Q: What is the target, and where does the binder sit?

A: It is a ribosomal protein L11 methyltransferase-like protein from an unclassified Veillonella, possibly a single domain of it. The site spans a helical stretch and several neighbouring loops.

Q: Here is the target sequence: MKSNITITELLLSGFQLFQDEKEFKFSIDAILLAHFGEAKPNKNYLELGTGTGVIPHVLYHRGARHVMGVDCNSSVIELAQKSVIHNDIADAVSMVELDYMTDAGKPYYGQFDGIYMNPPYFESNSGLLSQEESIALALHEQQHSMKDRLLQAQRYLKFGGTLWMIYTTPRLESLLSAIEQTQFRVKRMRFVHGNQDKVSKLVLLELKYGGKLGMMVEPPLYIYAVDGSYSDEVQAYYE

And here is the starting minibinder, of 79 residues: SEEAEKLRKEFEKEFKKAVKEWKETGNKDKVVKLYKKYMFDKDGKPVDGPDAGPFGNSEENLFFNMMIILIDVMDEVFH

Predicted structure:
Amino acid sequence: MKSNITITELLLSGFQLFQDEKEFKFSIDAILLAHFGEAKPNKNYLELGTGTGVIPHVLYHRGARHVMGVDCNSSVIELAQKSVIHNDIADAVSMVELDYMTDAGKPYYGQFDGIYMNPPYFESNSGLLSQEESIALALHEQQHSMKDRLLQAQRYLKFGGTLWMIYTTPRLESLLSAIEQTQFRVKRMRFVHGNQDKVSKLVLLELKYGGKLGMMVEPPLYIYAVDGSYSDEVQAYYE
Amino acid sequence: SEEAEKLRKEFEKEFKKAVKEWKETGNKDKVVKLYKKYMFDKDGKPVDGPDAGPFGNSEENLFFNMMIILIDVMDEVFH
């Protein structure tokens, strides 16, 4: 059965994103990540695995004017580009069909000041695929080790450039081991909790290509207040 | 709970066997079917419902915990 295409509105930005009716409207981890990194008007940014294009839209809202989102699924990227055109930001945001783990990425090597990386196991592709196809696409990404994905991401960055990522806290030790085997160094880390009484399930990391040792662990981020509403900080991300 | 732990152990054993078969044959159909069987209900919704994301109940968050197992098994077999 084919899904209907729906329009989902990001709060305060007024941007409308096209996505399949049967999918989650937005992943909160993408919103958290897009607010953790930088969005400077004179810097070039890349999102690996952009999906519906939430992160590029948030970056634009925050002031970025040179943003590329890539995804290997042509139907997904086609909808993301329709969103960019619909929101009249195509002069600043482009969507490109690309499997970044392949040699097709070579024309883009060394061109970016910053990369956003939200590993897909928290997001399925939004909506155009059957559930089984969405699962298979997510499993495709998991065939590559985190080390290999980071090494490939590194090729797209200028030396001294920055990578922002979100990952699961239970896998943090493995992630740090993988980072050690690259030319990245962790500069900022922020733990994400459901609320002040819950253990951290997600962690945000800022990695610097060619960075020096020494990192800062920032105050924790809480998704919810004790009453179950979004915390003030997270509420502000949607405003 | 003891039931959630038993379910996670069953998933890990079955999933690991299916991933090894995928590596040997190139066919991931069993892996996809097992993922769907354990991670989603009969209506295709995540097994924990609206709490399926990383911020659901910590010990009863089956979707999140099985996702971690999936990552671990994939790393073990392919890496």
């Amino acid at each position: 059965m084919k899904s209907n295409i729906t329009i989902t509105e990001l709060l305060l930005s007024g941007f409308q994103l096209f996505q399949d009716e049967k999918e989650f409207k937005f992943s909160i981890d993408a919103i958290l990540l897009a607010h953790f990194g930088e969005a400077k008007p004179n810097k070039n940014y890349l999102e690996l695995g952009t999906g519906t294009g939430v992160i590029p839209h948030v970056l634009y809202h925050r002031g970025a004017r040179h943003v590329m989102g890539v995804d290997c699924n042509s139907s997904v990227i086609e909808l993301a580009q329709k969103s960019v055109i619909h929101n009249d930001i195509a002069d600043a945001v482009s969507m490109v069909e690309l499997d970044y783990m392949t040699d097709a990425g070579k024309p883009y090597y060394g061109q970016f000041d910053g990369i956003y990386m939200n590993p897909p196991y928290f997001e399925s592709n939004s909506g155009l695929l059957s559930q089984e196809e969405s699962i298979a696409l997510a499993l495709h990404e998991q065939q590559h080790s985190m080390k290999d994905r980071l090494l490939q991401a590194q090729r797209y960055l200028k030396f001294g450039g920055t990578l922002w990522m979100i990952y699961t806290t239970p896998r943090l030790e493995s992630l740090l081991s993988a980072i050690e085997q690259t030319q990245f160094r962790v500069k900022r880390m922020r733990f994400v909790h459901g609320n002040q009484d819950k253990v951290s399930k997600l962690v945000l990391l800022e990695l610097k290509y060619g960075g020096k040792l020494g990192m800062m662990v920032e105050p924790p981020l809480y998704i919810y207040a004790v009453d179950g509403s979004y915390s003030d900080e997270v509420q502000a991300y949607y405003e | 709970s003891e039931e959630a732990e038993k379910l996670r152990k069953e998933f890990e054993k079955e999933f690991k066997k299916a991933v090894k078969e995928w590596k040997e044959t190139g066919n991931k159909d069993k892996v996809v079917k097992l993922y769907k069987k354990y991670m989603f209900d009969k209506d295709g919704k995540p097994v924990d419902g609206p709490d399926a994301g990383p911020f659901g109940n910590s010990e009863e968050n089956l979707f999140f915990n099985m996702m971690i197992i999936l990552i671990d098994v994939m790393d073990e077999v392919f890496h």

What are the comparisons based on?

A: All structures and binding outcomes here are computed predictions, and none has been measured. Each mutant is made by editing the running best, initially the starting binder, and is compared with it.

Q: In binder helix 3, Leu70 rests on target Leu139, and Asp75 forms a salt bridge with target Arg171. Will the target be bound less tightly with isoleucine in place of Leu70 and proline in place of Asp75?

A: Yes, far less tightly by prediction, and no reliable pose emerges. Proline probably disrupts the helix, though the edits are not separated.

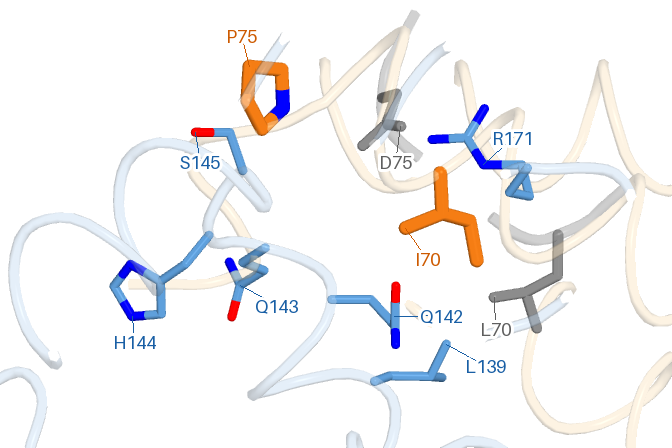
Isoleucine at 70 and proline at 75 overlaid on the earlier pose near target Leu139 and Arg171, with old side chains gray, new ones orange and target residues blue. The close-ups each come from a single predicted structure, whose polar contacts are dashed; the description keeps to bonds found in a majority of the models.

Q: Binder Met67 lies against target Tyr121. Claim: aspartate in place of Met67 makes a better binder. Agree or disagree?

A: Disagree; it is predicted to bind worse. Asp67 meets target Phe122 instead, and nearby helix 3 residues lose contacts. A charge likely suits this aromatic patch poorly.

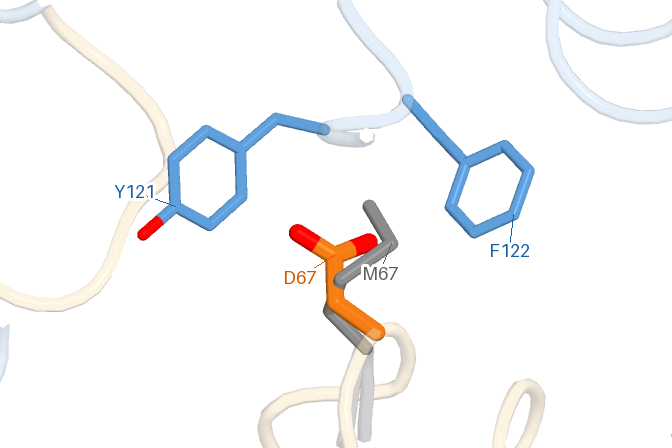
Aspartate in place of Met67, with target Tyr121 and Phe122.

Q: Binder Val32 touches target Glu132, Ile135 and Ala136, while Asp72 pairs with target Arg171. Does affinity improve with alanine in place of Val32 and histidine in place of Asp72?

A: No, predicted affinity drops sharply, and the binder cannot be placed with confidence. Alanine may leave a gap, or histidine may fit badly beside the arginine.

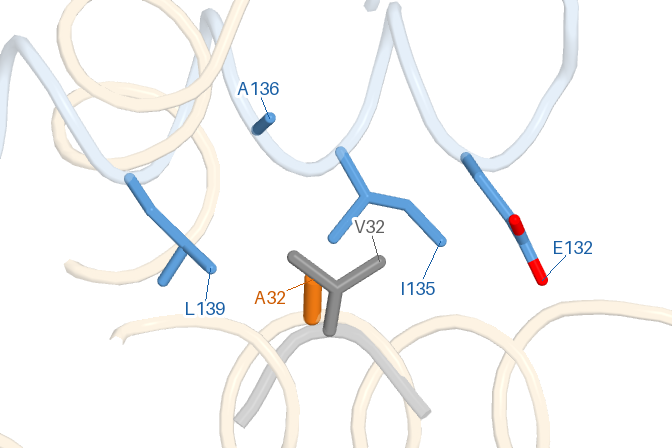
Alanine in place of Val32, overlaid on the earlier pose, with target Glu132, Ile135 and Ala136.

Q: Binder Ile71 contacts target Tyr121 and Arg171. Quick check on methionine in place of Ile71: gain, loss, or wash?

A: A predicted gain, making this the running best. Met71 keeps only the contact with target Arg171, so contacts don't explain it. An unbranched, flexible side chain may suit the helix better.

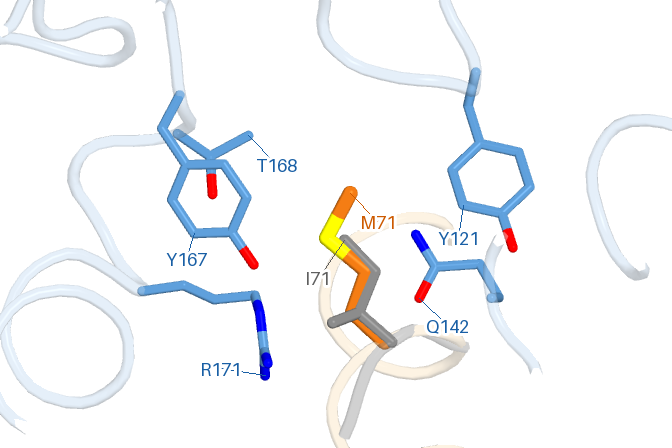
Methionine in place of Ile71, with target Tyr121 and Arg171.

Q: Binder Asn61, in a loop, grazes target Lys201, and Met74 in helix 3 meets target Gln142. Would aspartate in place of Asn61 and serine in place of Met74 hurt binding?

A: Yes, they are predicted to hurt badly, leaving no trustworthy pose. Serine may give up packing and helix stability, but the added charge could also matter.

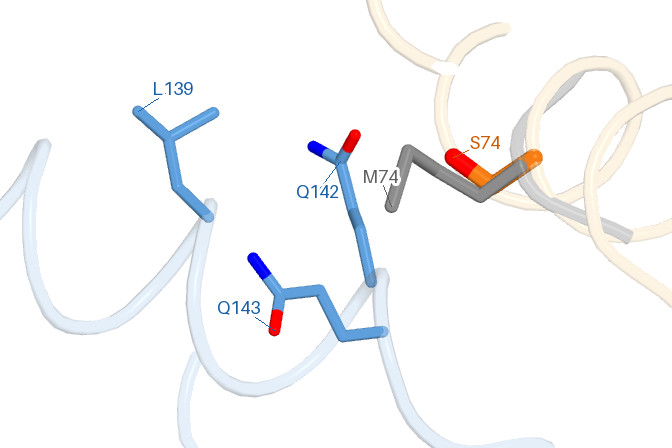
Serine in place of Met74, with target Leu139, Gln142 and Gln143.

Q: Binder Pro46 sits in a loop against target Phe24. Would tyrosine in place of Pro46 make binding weaker or stronger?

A: Probably neither; the predictions are roughly equal, and the running best stays. Tyr46 only brushes target Ser124, suggesting the proline's contact is dispensable.

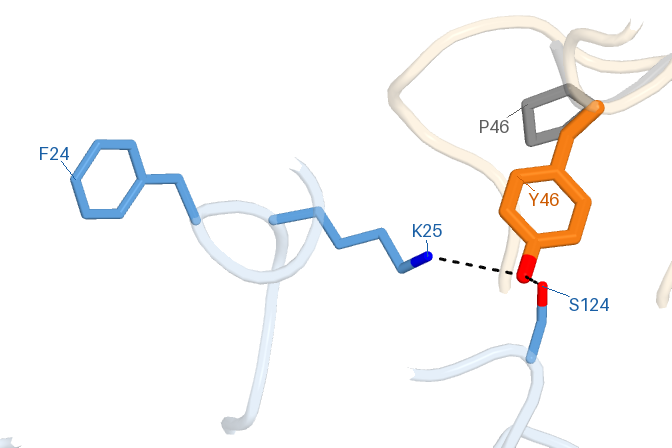
Tyrosine in place of Pro46, with target Phe24 and Ser124.

Q: Back to binder Met67, against target Tyr121. Will the target be bound less tightly with tryptophan in place of Met67?

A: No, about equally tightly in the model, so methionine stays. Trp67 touches target Pro120, Tyr121 and Phe122 and hydrogen-bonds to that proline's backbone. Binder Pro46 and Phe78 lose contacts, perhaps offsetting this.

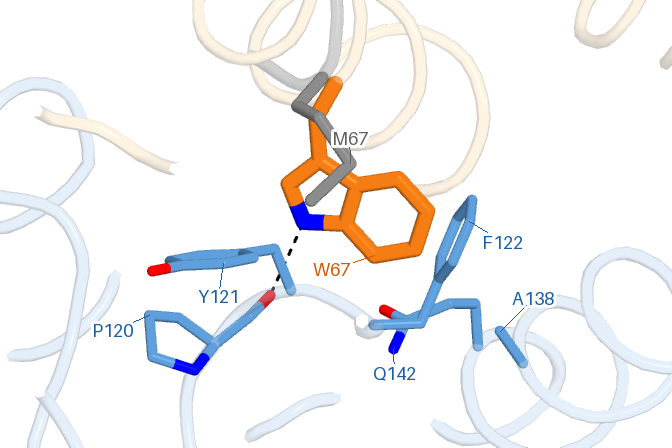
Tryptophan in place of Met67, with target Pro120, Tyr121 and Phe122.

Q: Lys36 in binder helix 2 forms a salt bridge with target Glu132, and the loop backbone at Gly44 hydrogen-bonds to target Gln131. Claim: arginine in place of Lys36 with lysine in place of Gly44 binds better. Agree or disagree?

A: Disagree; predicted binding is worse. Arg36 keeps the bridge, but Lys44 makes no lasting contact. The loop may need glycine's flexibility to form its hydrogen bond.

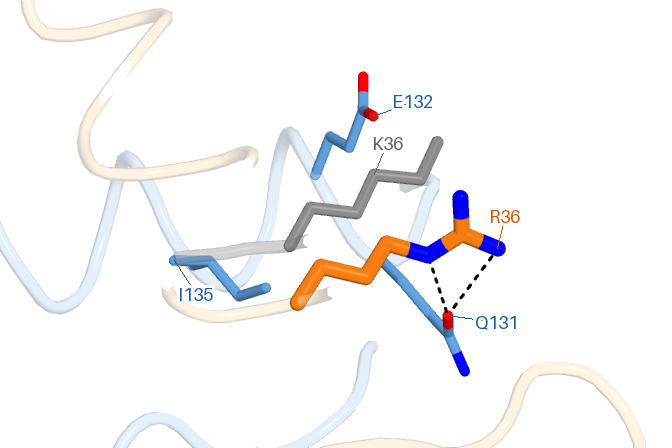
Arginine in place of Lys36, with target Gln131, Glu132 and Ile135.

Q: In binder helix 2, Lys28 touches target Ala136 and Val31 touches target Leu139. Does affinity improve with valine in place of Lys28 and alanine in place of Val31?

A: Yes, predicted affinity improves, and both edits carry forward. Val28 now lies against target Leu139, which Ala31 hardly reaches, and binder Trp22 gains contact with target His140. Together the edits may seat the leucine more snugly.

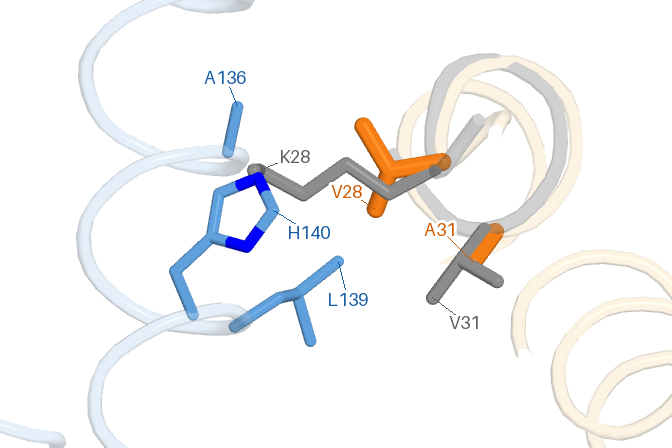
Valine at 28 and alanine at 31, with target Ala136, Leu139 and His140.

Q: Binder Tyr35, in helix 2, meets target Ile135. Phe55, in a binder loop, nestles among target Val192, His193, Gly194, Lys201, Leu202 and Ile223. Valine in place of Tyr35 and tyrosine in place of Phe55: gain, loss, or wash?

A: A computed gain, and the new running best. Val35 keeps its contact and, like binder Phe15, now reaches target Leu139. Tyr55 adds hydrogen bonds to the backbone of target Val192, Lys201 and Leu202. Closer nonpolar packing around the leucine may help, but neither edit is isolated.

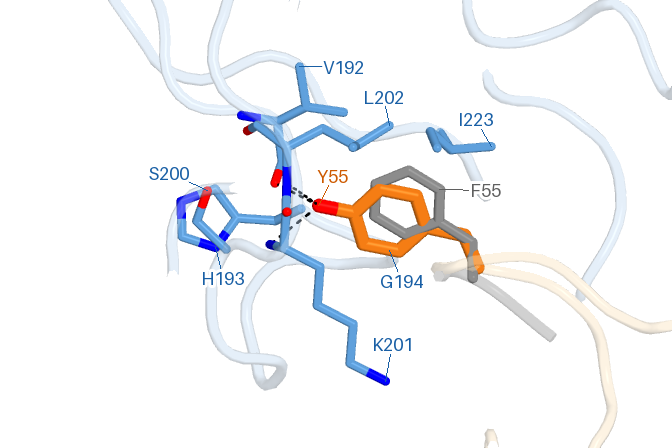
Tyrosine in place of Phe55, with target Val192, Lys201 and Leu202.

Q: Binder loop residue Phe40 touches target Phe122 and Ile135, and Tyr55 makes those backbone bonds. Would tyrosine in place of Phe40 and phenylalanine in place of Tyr55 hurt?

A: No, no real effect is predicted, and the running best stands. Tyr40 keeps only target Ile135, while Phe55 loses the hydrogen bonds but retains most packing. Those bonds seem to add little, which tentatively points to Val35 for the previous gain.

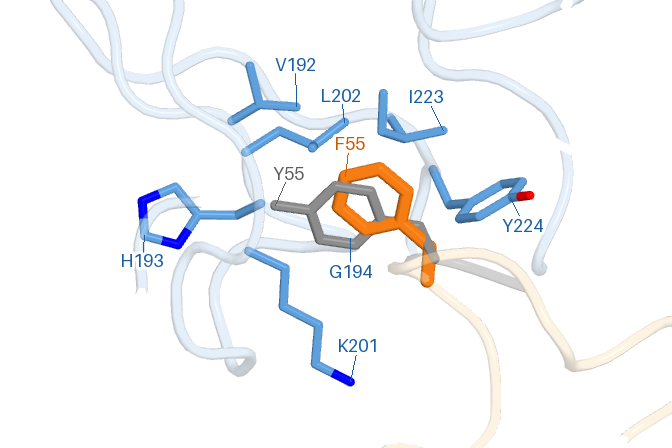
Phenylalanine in place of Tyr55, with target Val192, Lys201 and Leu202.

Q: Binder Met74 lies against target Gln142 and Gln143. The terminal His79 touches target Gln143, His144 and Ser145, hydrogen-bonding to the backbone there. With histidine in place of Met74 and leucine in place of His79, is binding weaker or stronger?

A: Weaker, the prediction says. His74 keeps its neighbours and bonds to the backbone of target Gln142, but Leu79 touches only target Ser145. Leucine's side chain cannot hydrogen-bond, which may loosen the binder's end.

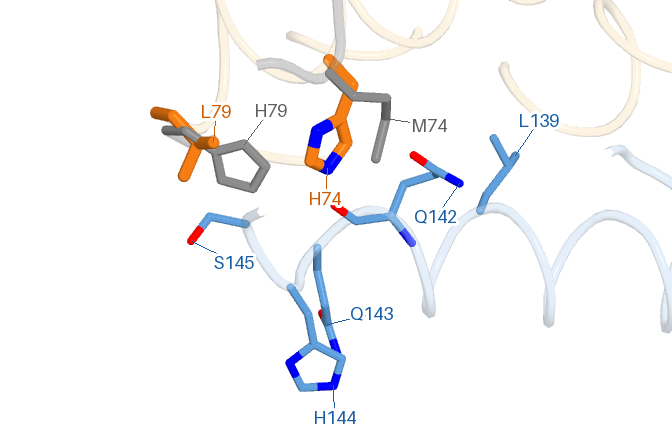
Histidine at 74 and leucine at 79, with target Gln142 through Ser145.

Q: Trp22 in binder helix 1 covers target Leu139, His140 and Gln143. Will the target be bound less tightly with tyrosine in place of Trp22?

A: Yes, less tightly, as modelled. Tyr22 reaches only target Leu139, and the pose shifts: binder Val35, Phe40 and Pro46 lose contacts while Tyr55 gains some. The smaller ring probably cannot span this patch.

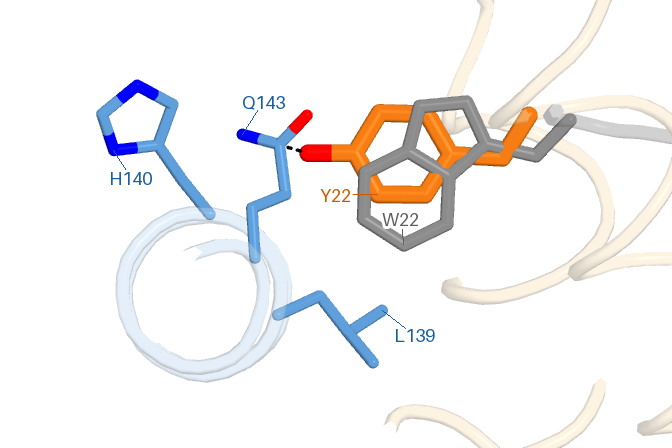
Tyrosine in place of Trp22, with target Leu139, His140 and Gln143.

Q: Binder Ala31 grazes target Leu139, and Phe64 in helix 3 rests on target Thr168, Pro170 and Lys201. Claim: glycine in place of Ala31 with glutamine in place of Phe64 binds better. Agree or disagree?

A: Disagree; it is expected to bind worse. Gly31 still grazes the leucine, Gln64 retains only target Lys201, and binder Pro54 and Tyr55 lose some hydrogen bonding. Removing the ring may unsettle that loop, and glycine may weaken helix 2.

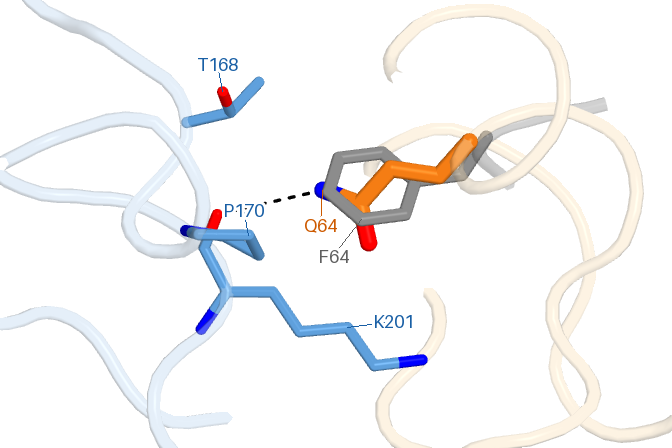
Glutamine in place of Phe64, with target Thr168, Pro170 and Lys201.

Q: Binder loop residue Pro50 brushes target Phe24, and Tyr55 fills the pocket around target Val192 and Leu202. Does affinity improve with valine in place of Pro50 and aspartate in place of Tyr55?

A: No, predicted affinity is steady, and neither edit is kept. Val50 has no stable contact, and Asp55 only skims target Ile28, Ile223 and Tyr224. The contacts don't explain why vacating the pocket costs so little.

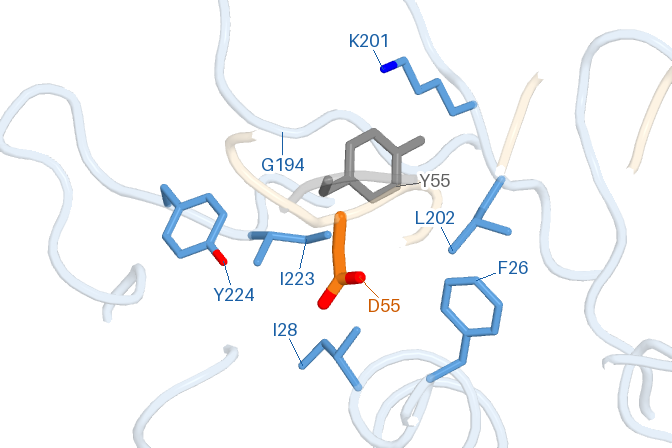
Aspartate in place of Tyr55, with target Ile28, Leu202, Ile223 and Tyr224.

Q: Binder Asp75 has its salt bridge to target Arg171. Alanine in place of Asp75: gain, loss, or wash?

A: A predicted wash, so aspartate stays. Ala75 scarcely reaches the arginine, while binder Met67 and Met71 pick up contacts. The bridge looks dispensable, so its loss alone probably doesn't explain the mutant with proline here.

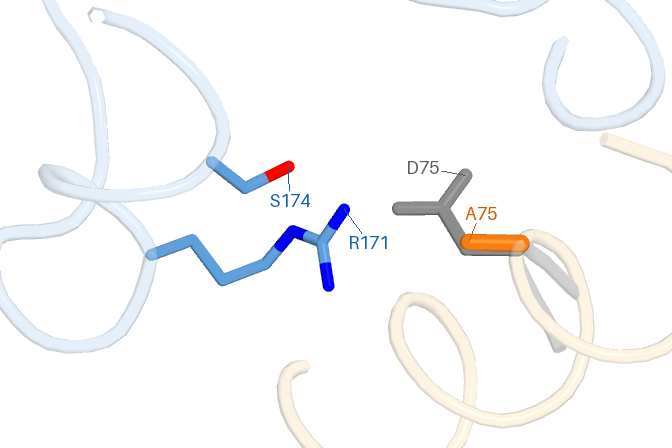
Alanine in place of Asp75, with target Arg171 and Ser174.

Q: Binder loop residue Ala52 lightly touches target Phe26, and Asp72 also bridges to target Arg171. Would glycine in place of Ala52 and glutamate in place of Asp72 hurt?

A: No, the model shows no real effect, and neither is kept. Gly52 has no persistent contact, and Glu72 lies against the arginine without a salt bridge, suggesting this bridge is also optional.

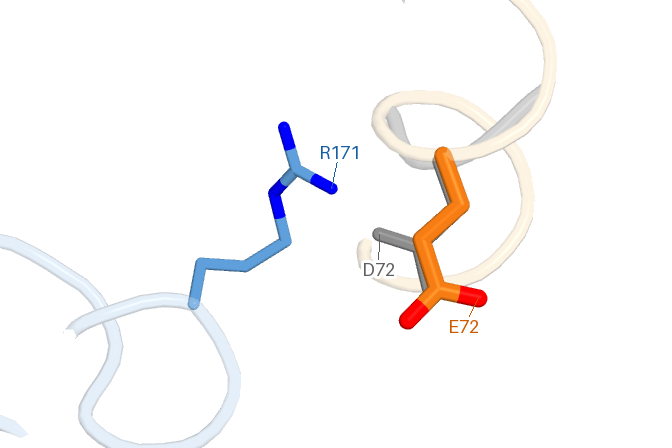
Glutamate in place of Asp72, with target Arg171.

Q: Which design is best overall?

A: The one carrying Val28, Ala31, Val35, Tyr55 and Met71. It is predicted to bind far better than the start, with a confidently modelled interface. Its sequence is: SEEAEKLRKEFEKEFKKAVKEWKETGNVDKAVKLVKKYMFDKDGKPVDGPDAGPYGNSEENLFFNMMIILMDVMDEVFH

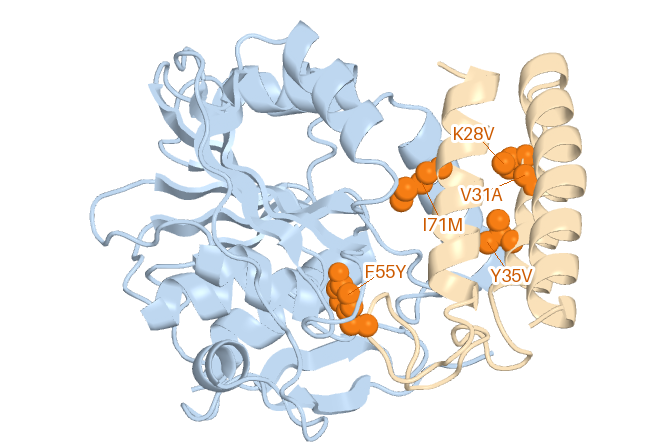
The final complex, target pale blue and binder pale orange, with side chains that differ from the start as orange spheres.

Q: What does this target want from a binder?

A: The predictions favor nonpolar packing around target Ile135 and Leu139, from binder tryptophan at 22, valines at 28, 32 and 35, and alanine at 31. Along helix 3 they favor methionine at 71 and a large nonpolar residue at 67. Paired edits suggest, less firmly, keeping binder Gly44, Phe64, Met74 and the hydrogen-bonding His79.

Binder positions 46 and 55 appear tolerant, as does losing either salt bridge to target Arg171, so a visible contact need not be an important one. The predictions disfavor aspartate at 67, a smaller ring at 22 and, probably, proline within helix 3.